Researcher: The target is a bacterial cyclase: MNRTIIVARIQPDAERAVANVFAASDATSLPRDLGVRHRALYSLQDIYLHVIDFDEDPGVAMRKAVKLPGFRQISEELKPFIKPYDEQRWRTPQDAVANQFYRWSATER

The starting minibinder is: SNLIMRFLMILGMVDYKELPLKEVVKVVRDSVPDSVDDKDVYDVAKDAYEDFKKGDRMKLAEKILDFVEDN

Predicted structure:
Amino acid sequence: MNRTIIVARIQPDAERAVANVFAASDATSLPRDLGVRHRALYSLQDIYLHVIDFDEDPGVAMRKAVKLPGFRQISEELKPFIKPYDEQRWRTPQDAVANQFYRWSATER
Amino acid sequence: SNLIMRFLMILGMVDYKELPLKEVVKVVRDSVPDSVDDKDVYDVAKDAYEDFKKGDRMKLAEKILDFVEDN
């Protein structure tokens, strides 16, 4: 299970609209085509956290999924709501990925 | 971790207004074998970047991914 956390700015009162975009998309084959097993969206004031859990590293098949019309649809629908958090300092997509610097897991039972 | 895939996913889901051409060149260079000619890397990056400037960030993504898949 590979987790990515995307950090961005969400526009005021956009949470329902953004949730609807992903609810519609997640009802299609797109999350399966991208290897997504779990998605959760969080906001704190204008801070947007998008947590995505992928299957194992999906490799080449996921490359084709990025070209699917469903992904373009999400991209267009999210444009008015999701922006870079700090346009001066976050100048490339890699700047929006949270850095994991600690991890711990409980052992069962 | 797939650098090109993470780059393209985030570019699609976050509305970046500005993206330096050098960063597009870098992600293409880093996603293809060293044997791929630097001119070919620059040419595809520049071509895709023109679509980004026109406001079609997903066309940038498609062009870069097609080039990476071909190499």
């Amino acid at each position: 299970m590979n987790r990515t956390i995307i950090v961005a700015r969400i526009q005021p009162d956009a949470e329902r609209a953004v949730a609807n975009v992903f609810a519609a998309s997640d009802a299609t084959s797109l999350p399966r085509d991208l290897g997504v097993r779990h998605r959760a969206l969080y906001s704190l004031q204008d801070i947007y956290l998008h947590v995505i859990d992928f299957d194992e590293d999906p490799g080449v098949a996921m490359r084709k999924a990025v070209k699917l019309p469903g992904f373009r649809q999400i991209s267009e629908e999210l444009k008015p709501f999701i922006k870079p958090y700090d346009e001066q300092r976050w100048r490339t997509p890699q700047d929006a990925v949270a850095n994991q610097f600690y991890r711990w897991s409980a052992t069962e039972r | 971790s797939n650098l090109i895939m993470r780059f393209l996913m985030i570019l699609g889901m976050v509305d970046y207004k500005e993206l330096p051409l050098k960063e597009v060149v870098k992600v293409v260079r880093d996603s293809v074998p060293d044997s791929v000619d630097d001119k070919d890397v620059y040419d595809v990056a520049k071509d895709a970047y023109e679509d980004f400037k026109k406001g079609d960030r997903m066309k940038l993504a498609e062009k870069i991914l097609d080039f990476v898949e071909d190499n």

Modeller: Every structure and effect on binding here comes from computation, not measurement.

Researcher: What does the binder mutation G12D do? Gly12, in helix 1, hydrogen-bonds through its backbone to target Ser75.

Modeller: It ranks worse than the starting design, our template. No reliable pose emerges, but such a close backbone approach may leave little room for a charged side chain.

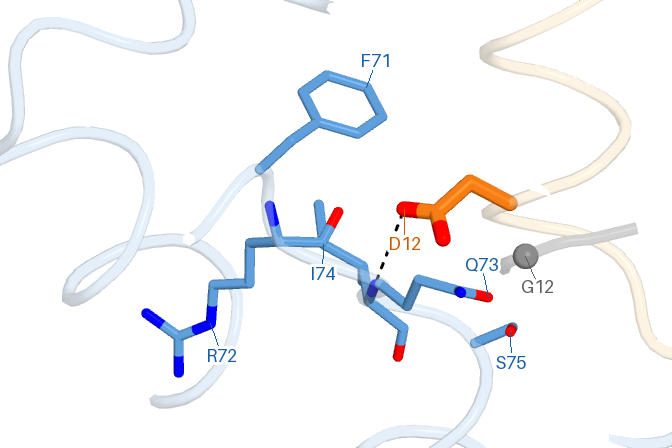
G12D near target Phe71 and Ser75, with the old residue gray, the new one orange and target residues blue. Only one of the repeated predictions is pictured each time, with dashes for its possible hydrogen bonds; the discussion ignores those that don't recur across predictions.

Researcher: How about N2Q with L65K? Binder Asn2 grazes target Asp57 and Arg63, while Leu65, in helix 4, rests against that arginine.

Modeller: The pair ranks worse, with an uncertain pose. Lysine may be repelled by target Arg63 and Lys67, though neither mutation is tested alone.

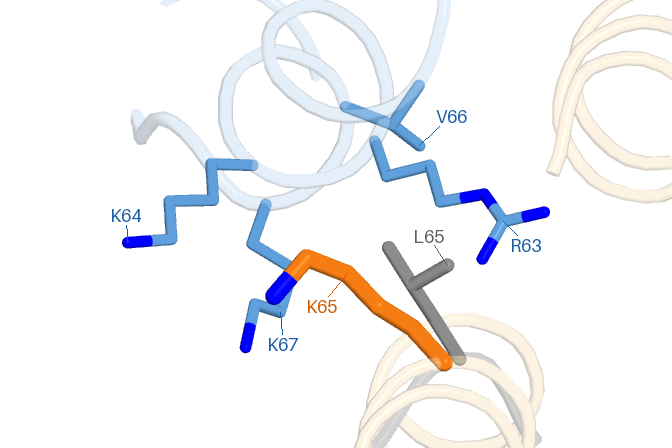
L65K overlaid on the template's pose, beside target Arg63, Val66 and Lys67.

Researcher: And P20I with E69L? The binder's loop residue Pro20 brushes target Arg91; its Glu69 touches target Arg63 and salt-bridges Lys67.

Modeller: The ranking hardly moves, so the template stays. Binder Ile20, Leu69 and Leu19 lie against target Arg91, Arg63 and Pro93, respectively. Added packing may offset the lost salt bridge.

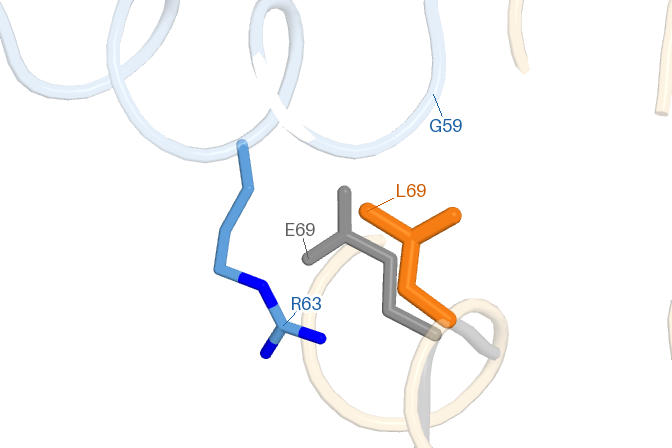
E69L near target Gly59 and Arg63, with the old binder overlaid on the new pose.

Researcher: Binder Phe7, in helix 1, leans on target Pro93 and Gln94. What happens with F7I?

Modeller: This candidate ranks worse and cannot be placed with confidence. Aromatic rings stack well on proline, which branched isoleucine probably cannot imitate.

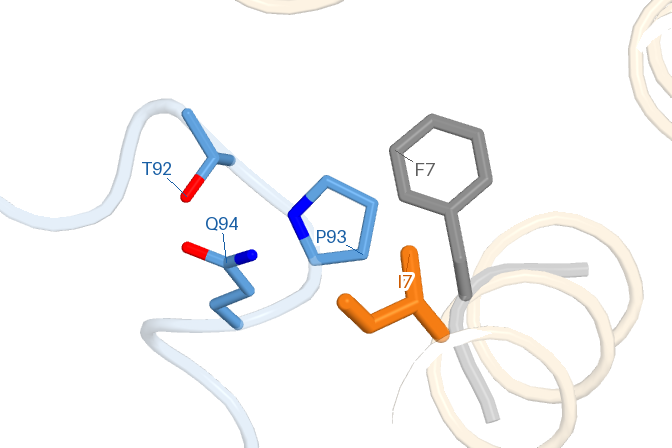
F7I beside target Thr92, Pro93 and Gln94.

Researcher: What about R57N and K59Y in helix 4? Binder Arg57 hydrogen-bonds to target Ser75 and touches Lys79; binder Lys59 skims target Arg72.

Modeller: They rank level with the template and are not kept. Asn57 only grazes target Lys79, Tyr59 finds no steady partner, and binder Asp56 loses its salt bridge to target Arg72. These polar links seem to contribute little.

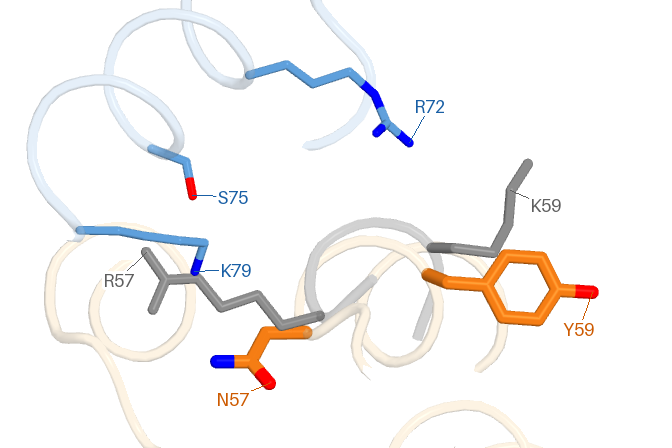
R57N and K59Y near target Arg72, Ser75 and Lys79.

Researcher: Take N2Y with M5D. Binder Asn2 lightly meets target Asp57 and Arg63, and binder Met5 sits against target Met62, Arg63 and Val66.

Modeller: The rank is about the same, leaving the template in place. Tyr2 brushes target Asp57. Asp5 touches target Gly59 and salt-bridges Arg63, but also approaches the negative Asp57, so gains and penalties may cancel.

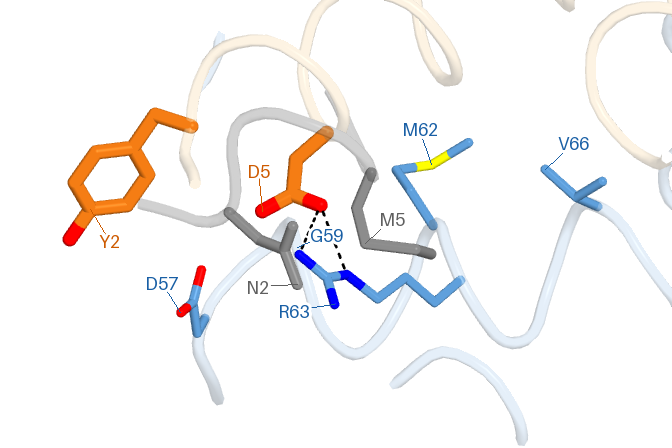
M5D and N2Y near target Asp57, Gly59, Met62 and Arg63.

Researcher: Binder Met58, in helix 4, contacts target Phe71, Arg72 and Ser75. How does M58Y fare?

Modeller: It roughly ties and is set aside. Tyrosine hydrogen-bonds to target Ser75 and Glu76, but binder Asp56 and Glu62 lose their salt bridges to target Arg72, plausibly an even trade.

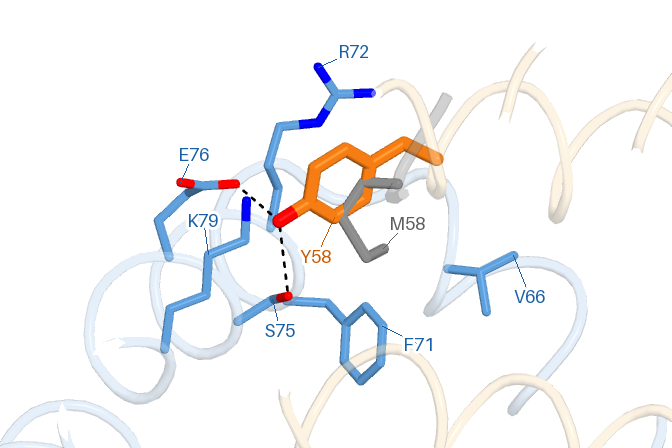
M58Y among target Phe71, Arg72, Ser75 and Glu76.

Researcher: And D15M? The binder's loop residue Asp15 touches target Lys79, salt-bridges Lys83 and pairs backbone to backbone with Ile82.

Modeller: That ranks far worse. No dependable pose is predicted, but removing a negative charge beside these lysines is a likely cause.

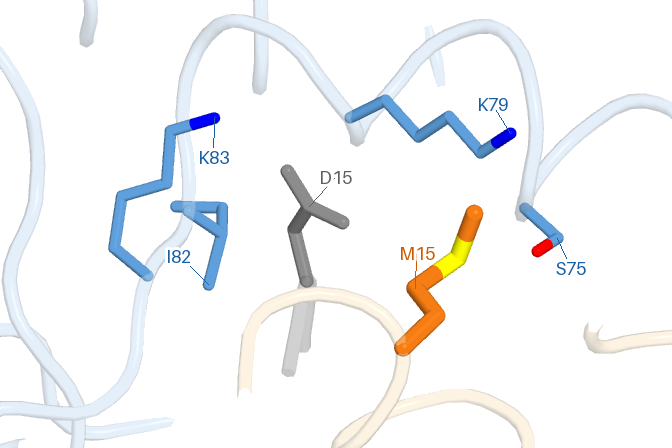
D15M overlaid on the template's pose, near target Lys79, Ile82 and Lys83.

Researcher: What if D15R replaces that same lysine-facing aspartate?

Modeller: Arginine also ranks far worse, with no settled pose. Since neutral and positive replacements both suffer, this site appears to favor a short, acidic side chain.

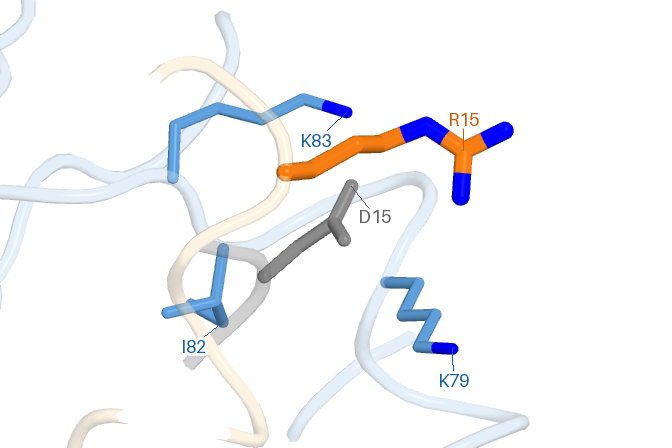
D15R beside target Lys79, Ile82 and Lys83.

Researcher: How do D56G and K59R compare? Binder Asp56, in a loop, salt-bridges target Arg72, which binder Lys59 just reaches.

Modeller: There is no real change in rank, and neither is kept. Gly56 and Arg59 make no lasting target contact, again suggesting that this salt bridge is dispensable.

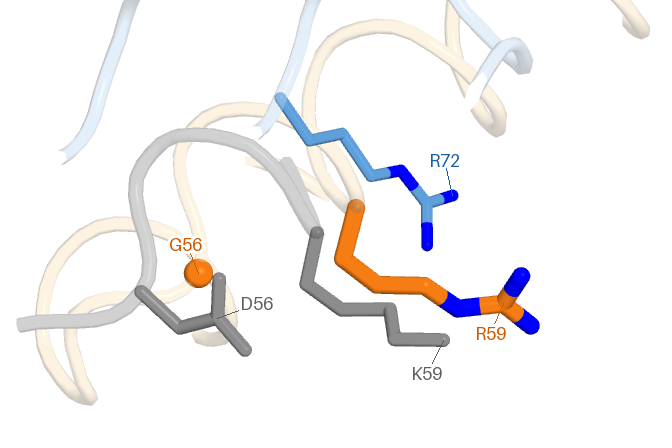
D56G and K59R near target Arg72.

Researcher: What does L65V do to the helix 4 leucine resting on target Arg63?

Modeller: It ranks better and becomes the template. Val65 touches both target Arg63 and Val66, while binder Met5, Leu8 and Met9 gain contacts with target Gly59, Val66 and Thr4, respectively. A smaller, uncharged side chain may let the helices settle closer.

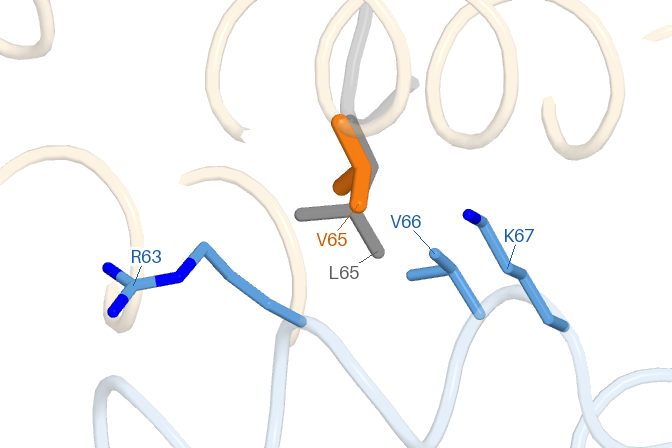
L65V beside target Arg63, Val66 and Lys67.

Researcher: And L3Q with E18D? Binder Leu3 lies against target Gln94, and the binder's loop residue Glu18 skims target Arg91.

Modeller: Together they rank worse. Gln3 scarcely reaches target Gln94, while Asp18 still skims target Arg91. Lost leucine packing may be responsible, although the effects are not separated.

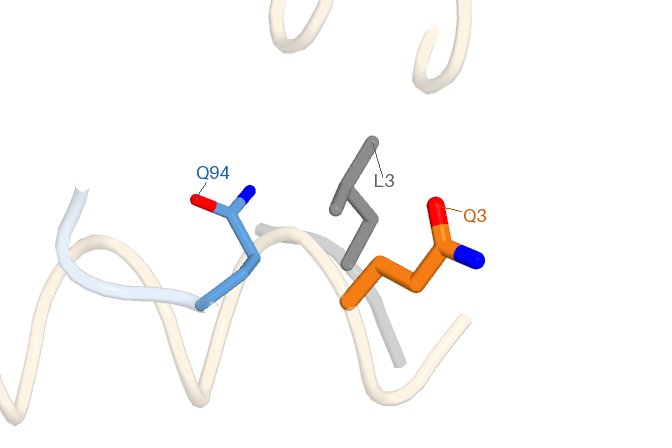
L3Q beside target Gln94.

Researcher: Consider V14M with D66L. The binder's loop residue Val14 nestles among target Ala8, Ile82, Lys83 and Pro84; its Asp66 salt-bridges target Lys67.

Modeller: This candidate ranks far worse. Met14 keeps the same neighbors, Leu66 trades the salt bridge for contact with target Arg63, and binder Leu3 and Phe7 lose target Gln94 and Pro93. Extra bulk, lost charge or both could be shifting the binder.

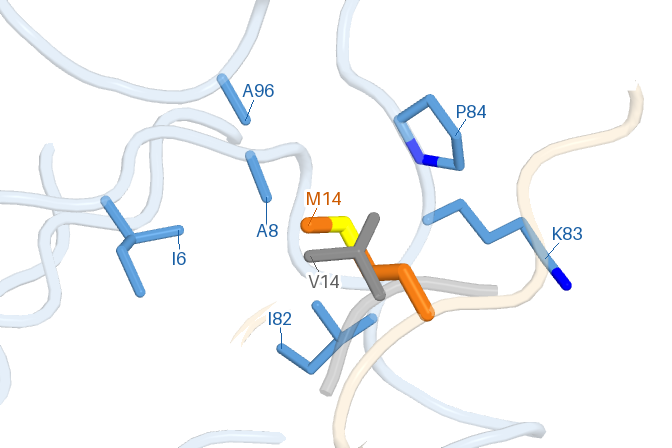
V14M among target Ala8, Ile82, Lys83 and Pro84.

Researcher: Binder Ile10, in helix 1, contacts target Ile6, Pro93, Ala96 and Val97. What comes of I10T?

Modeller: It ranks far better and joins L65V in the template. Thr10 touches target Ala96 and hydrogen-bonds to its backbone, while binder Met9 gains target Val97 and binder Met13 gains target Ile6. The small hydroxyl-bearing side chain probably satisfies a backbone group that isoleucine can only cover.

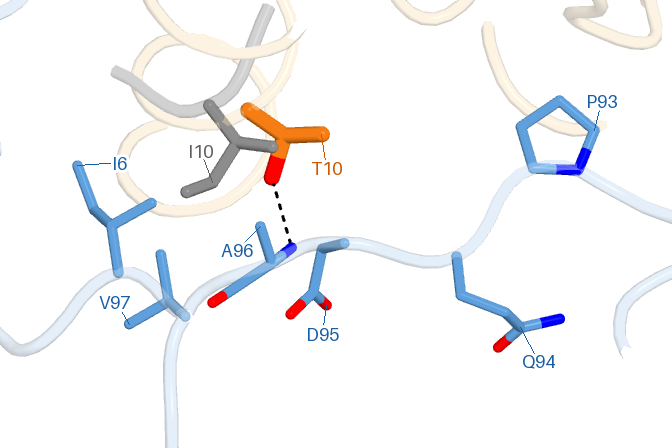
I10T near target Ile6, Pro93, Ala96 and Val97.

Researcher: What about M13R? Binder Met13, also in helix 1, now sits among target Ile6, His50, Ile52 and Phe71.

Modeller: The mutation ranks far worse. Arg13 hydrogen-bonds to target Ser75 and the Phe71 backbone, while binder Arg57 loses a bond to that serine. The new bonds probably cannot repay burying a charge in a largely hydrophobic pocket.

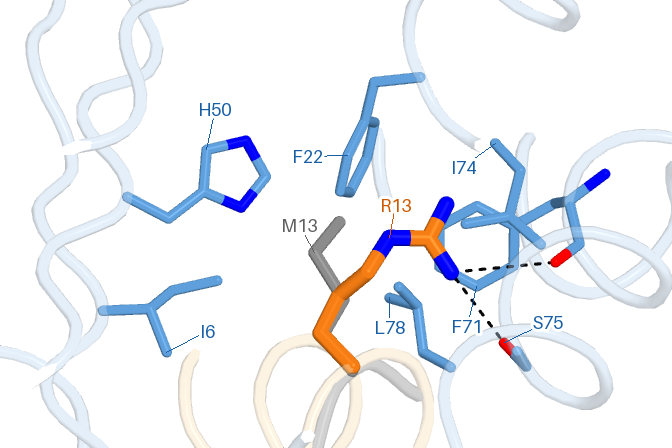
M13R among target Ile6, His50, Phe71 and Ser75.

Researcher: And A61I, where the binder's helix 4 alanine meets target Val66?

Modeller: It ranks far worse than the template. Ile61 keeps that contact, but binder Leu8 loses target Met62 and Val66. Despite some gains elsewhere, the larger side chain may wedge this patch apart.

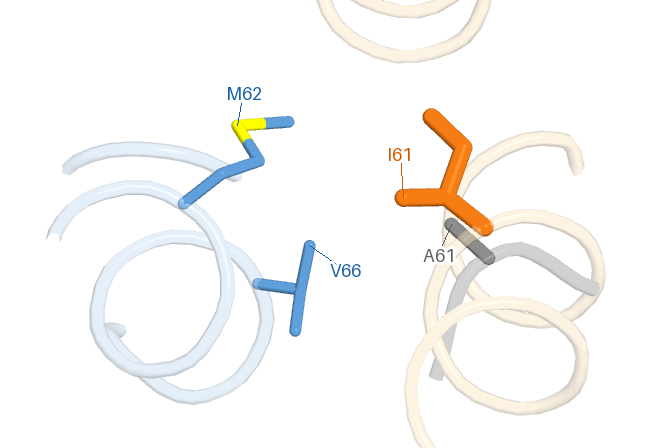
A61I beside target Met62 and Val66.

Researcher: How do I4L and Y16V fare? Binder Ile4 grazes target Arg63. The binder's loop residue Tyr16 touches target Pro84 and Thr92 through Gln94, hydrogen-bonding to that stretch's backbone.

Modeller: The pair ranks better, and both enter the template. Leu4 rests against target Arg63, Val16 has no steady target contact, and binder Met13 exchanges target Ile52 for Phe22. Improved helix packing may help, but the contacts don't explain why losing tyrosine is tolerated, and neither mutation can take sole credit.

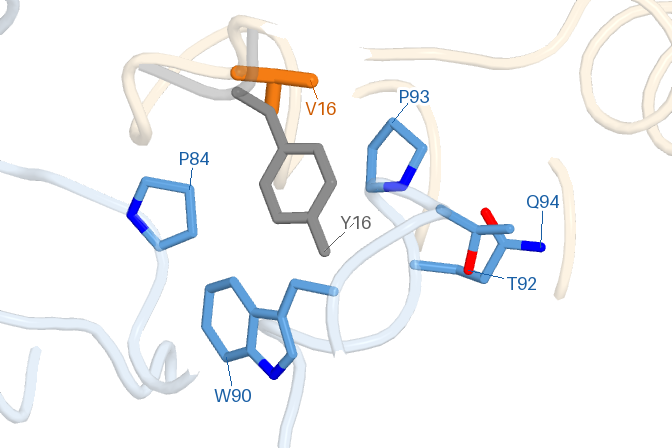
Y16V near target Pro84, Thr92, Pro93 and Gln94.

Researcher: What of L19E with D66Q? The binder's loop residue Leu19 leans on target Pro93, and its Asp66 pairs with target Lys67.

Modeller: They rank far worse, leaving the pose unresolved. A charge against proline could hurt, as could losing the salt bridge.

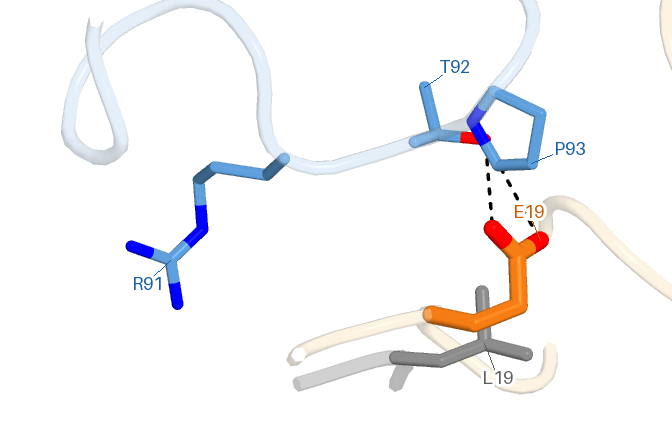
L19E near target Arg91, Thr92 and Pro93.

Researcher: And R6S with M13I? Binder Arg6 lies along target Gln94 and Val97, hydrogen-bonding to their backbones; binder Met13 contacts target Ile6, Phe22, His50 and Phe71.

Modeller: This candidate ranks worse. Ser6 keeps its neighbors without the hydrogen bonds, and Ile13 meets only target Leu78. Either replacement may lack the necessary reach.

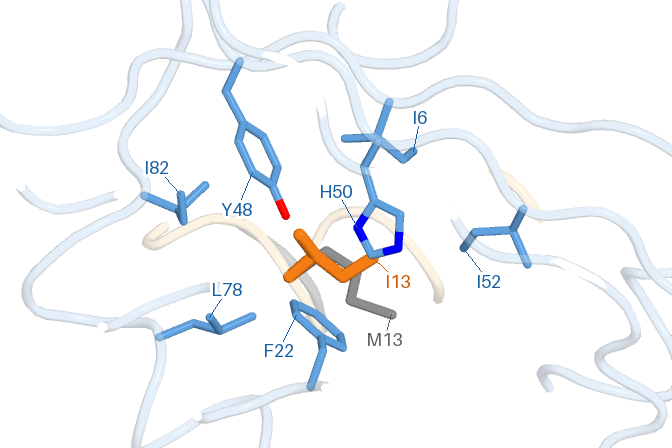
M13I near target Ile6, Phe22, His50 and Leu78.

Researcher: Which design comes out best overall?

Modeller: The one carrying I4L, I10T, Y16V and L65V, which ranks far better than the start and has a confidently predicted interface: SNLLMRFLMTLGMVDVKELPLKEVVKVVRDSVPDSVDDKDVYDVAKDAYEDFKKGDRMKLAEKIVDFVEDN

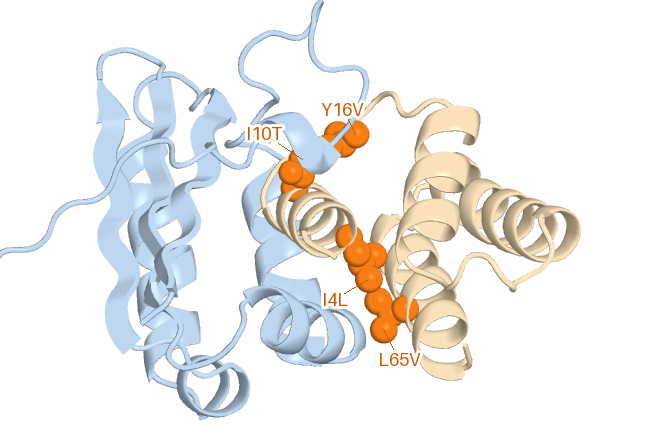
The final complex, with the target pale blue, the binder pale orange and the side chains changed by I4L, I10T, Y16V and L65V as orange spheres.

Researcher: So what does this target want from a binder?

Modeller: The predictions favor an interface built on binder helix 1, the following loop and helix 4. They prefer a flexible hydrophobic Met13 in the pocket by target Phe71, a tiny Gly12 against target Ser75, and an acidic Asp15 beside target Lys83. Around target Pro93, they favor an aromatic Phe7 and a small, polar Thr10, whose hydrogen bond goes to that proline's backbone in the final design. Facing target Val66, compact Ala61 and Val65 fare best.

Evidence from paired mutations, which is less certain, supports nonpolar binder Leu3, Leu4, Val14 and Leu19, a long hydrogen-bond donor at Arg6 and an acid at Asp66. Salt bridges to target Arg72 appear optional. The predictions disfavor burying charge at binder position 13, removing it at 15, and adding bulk at 12 or 61.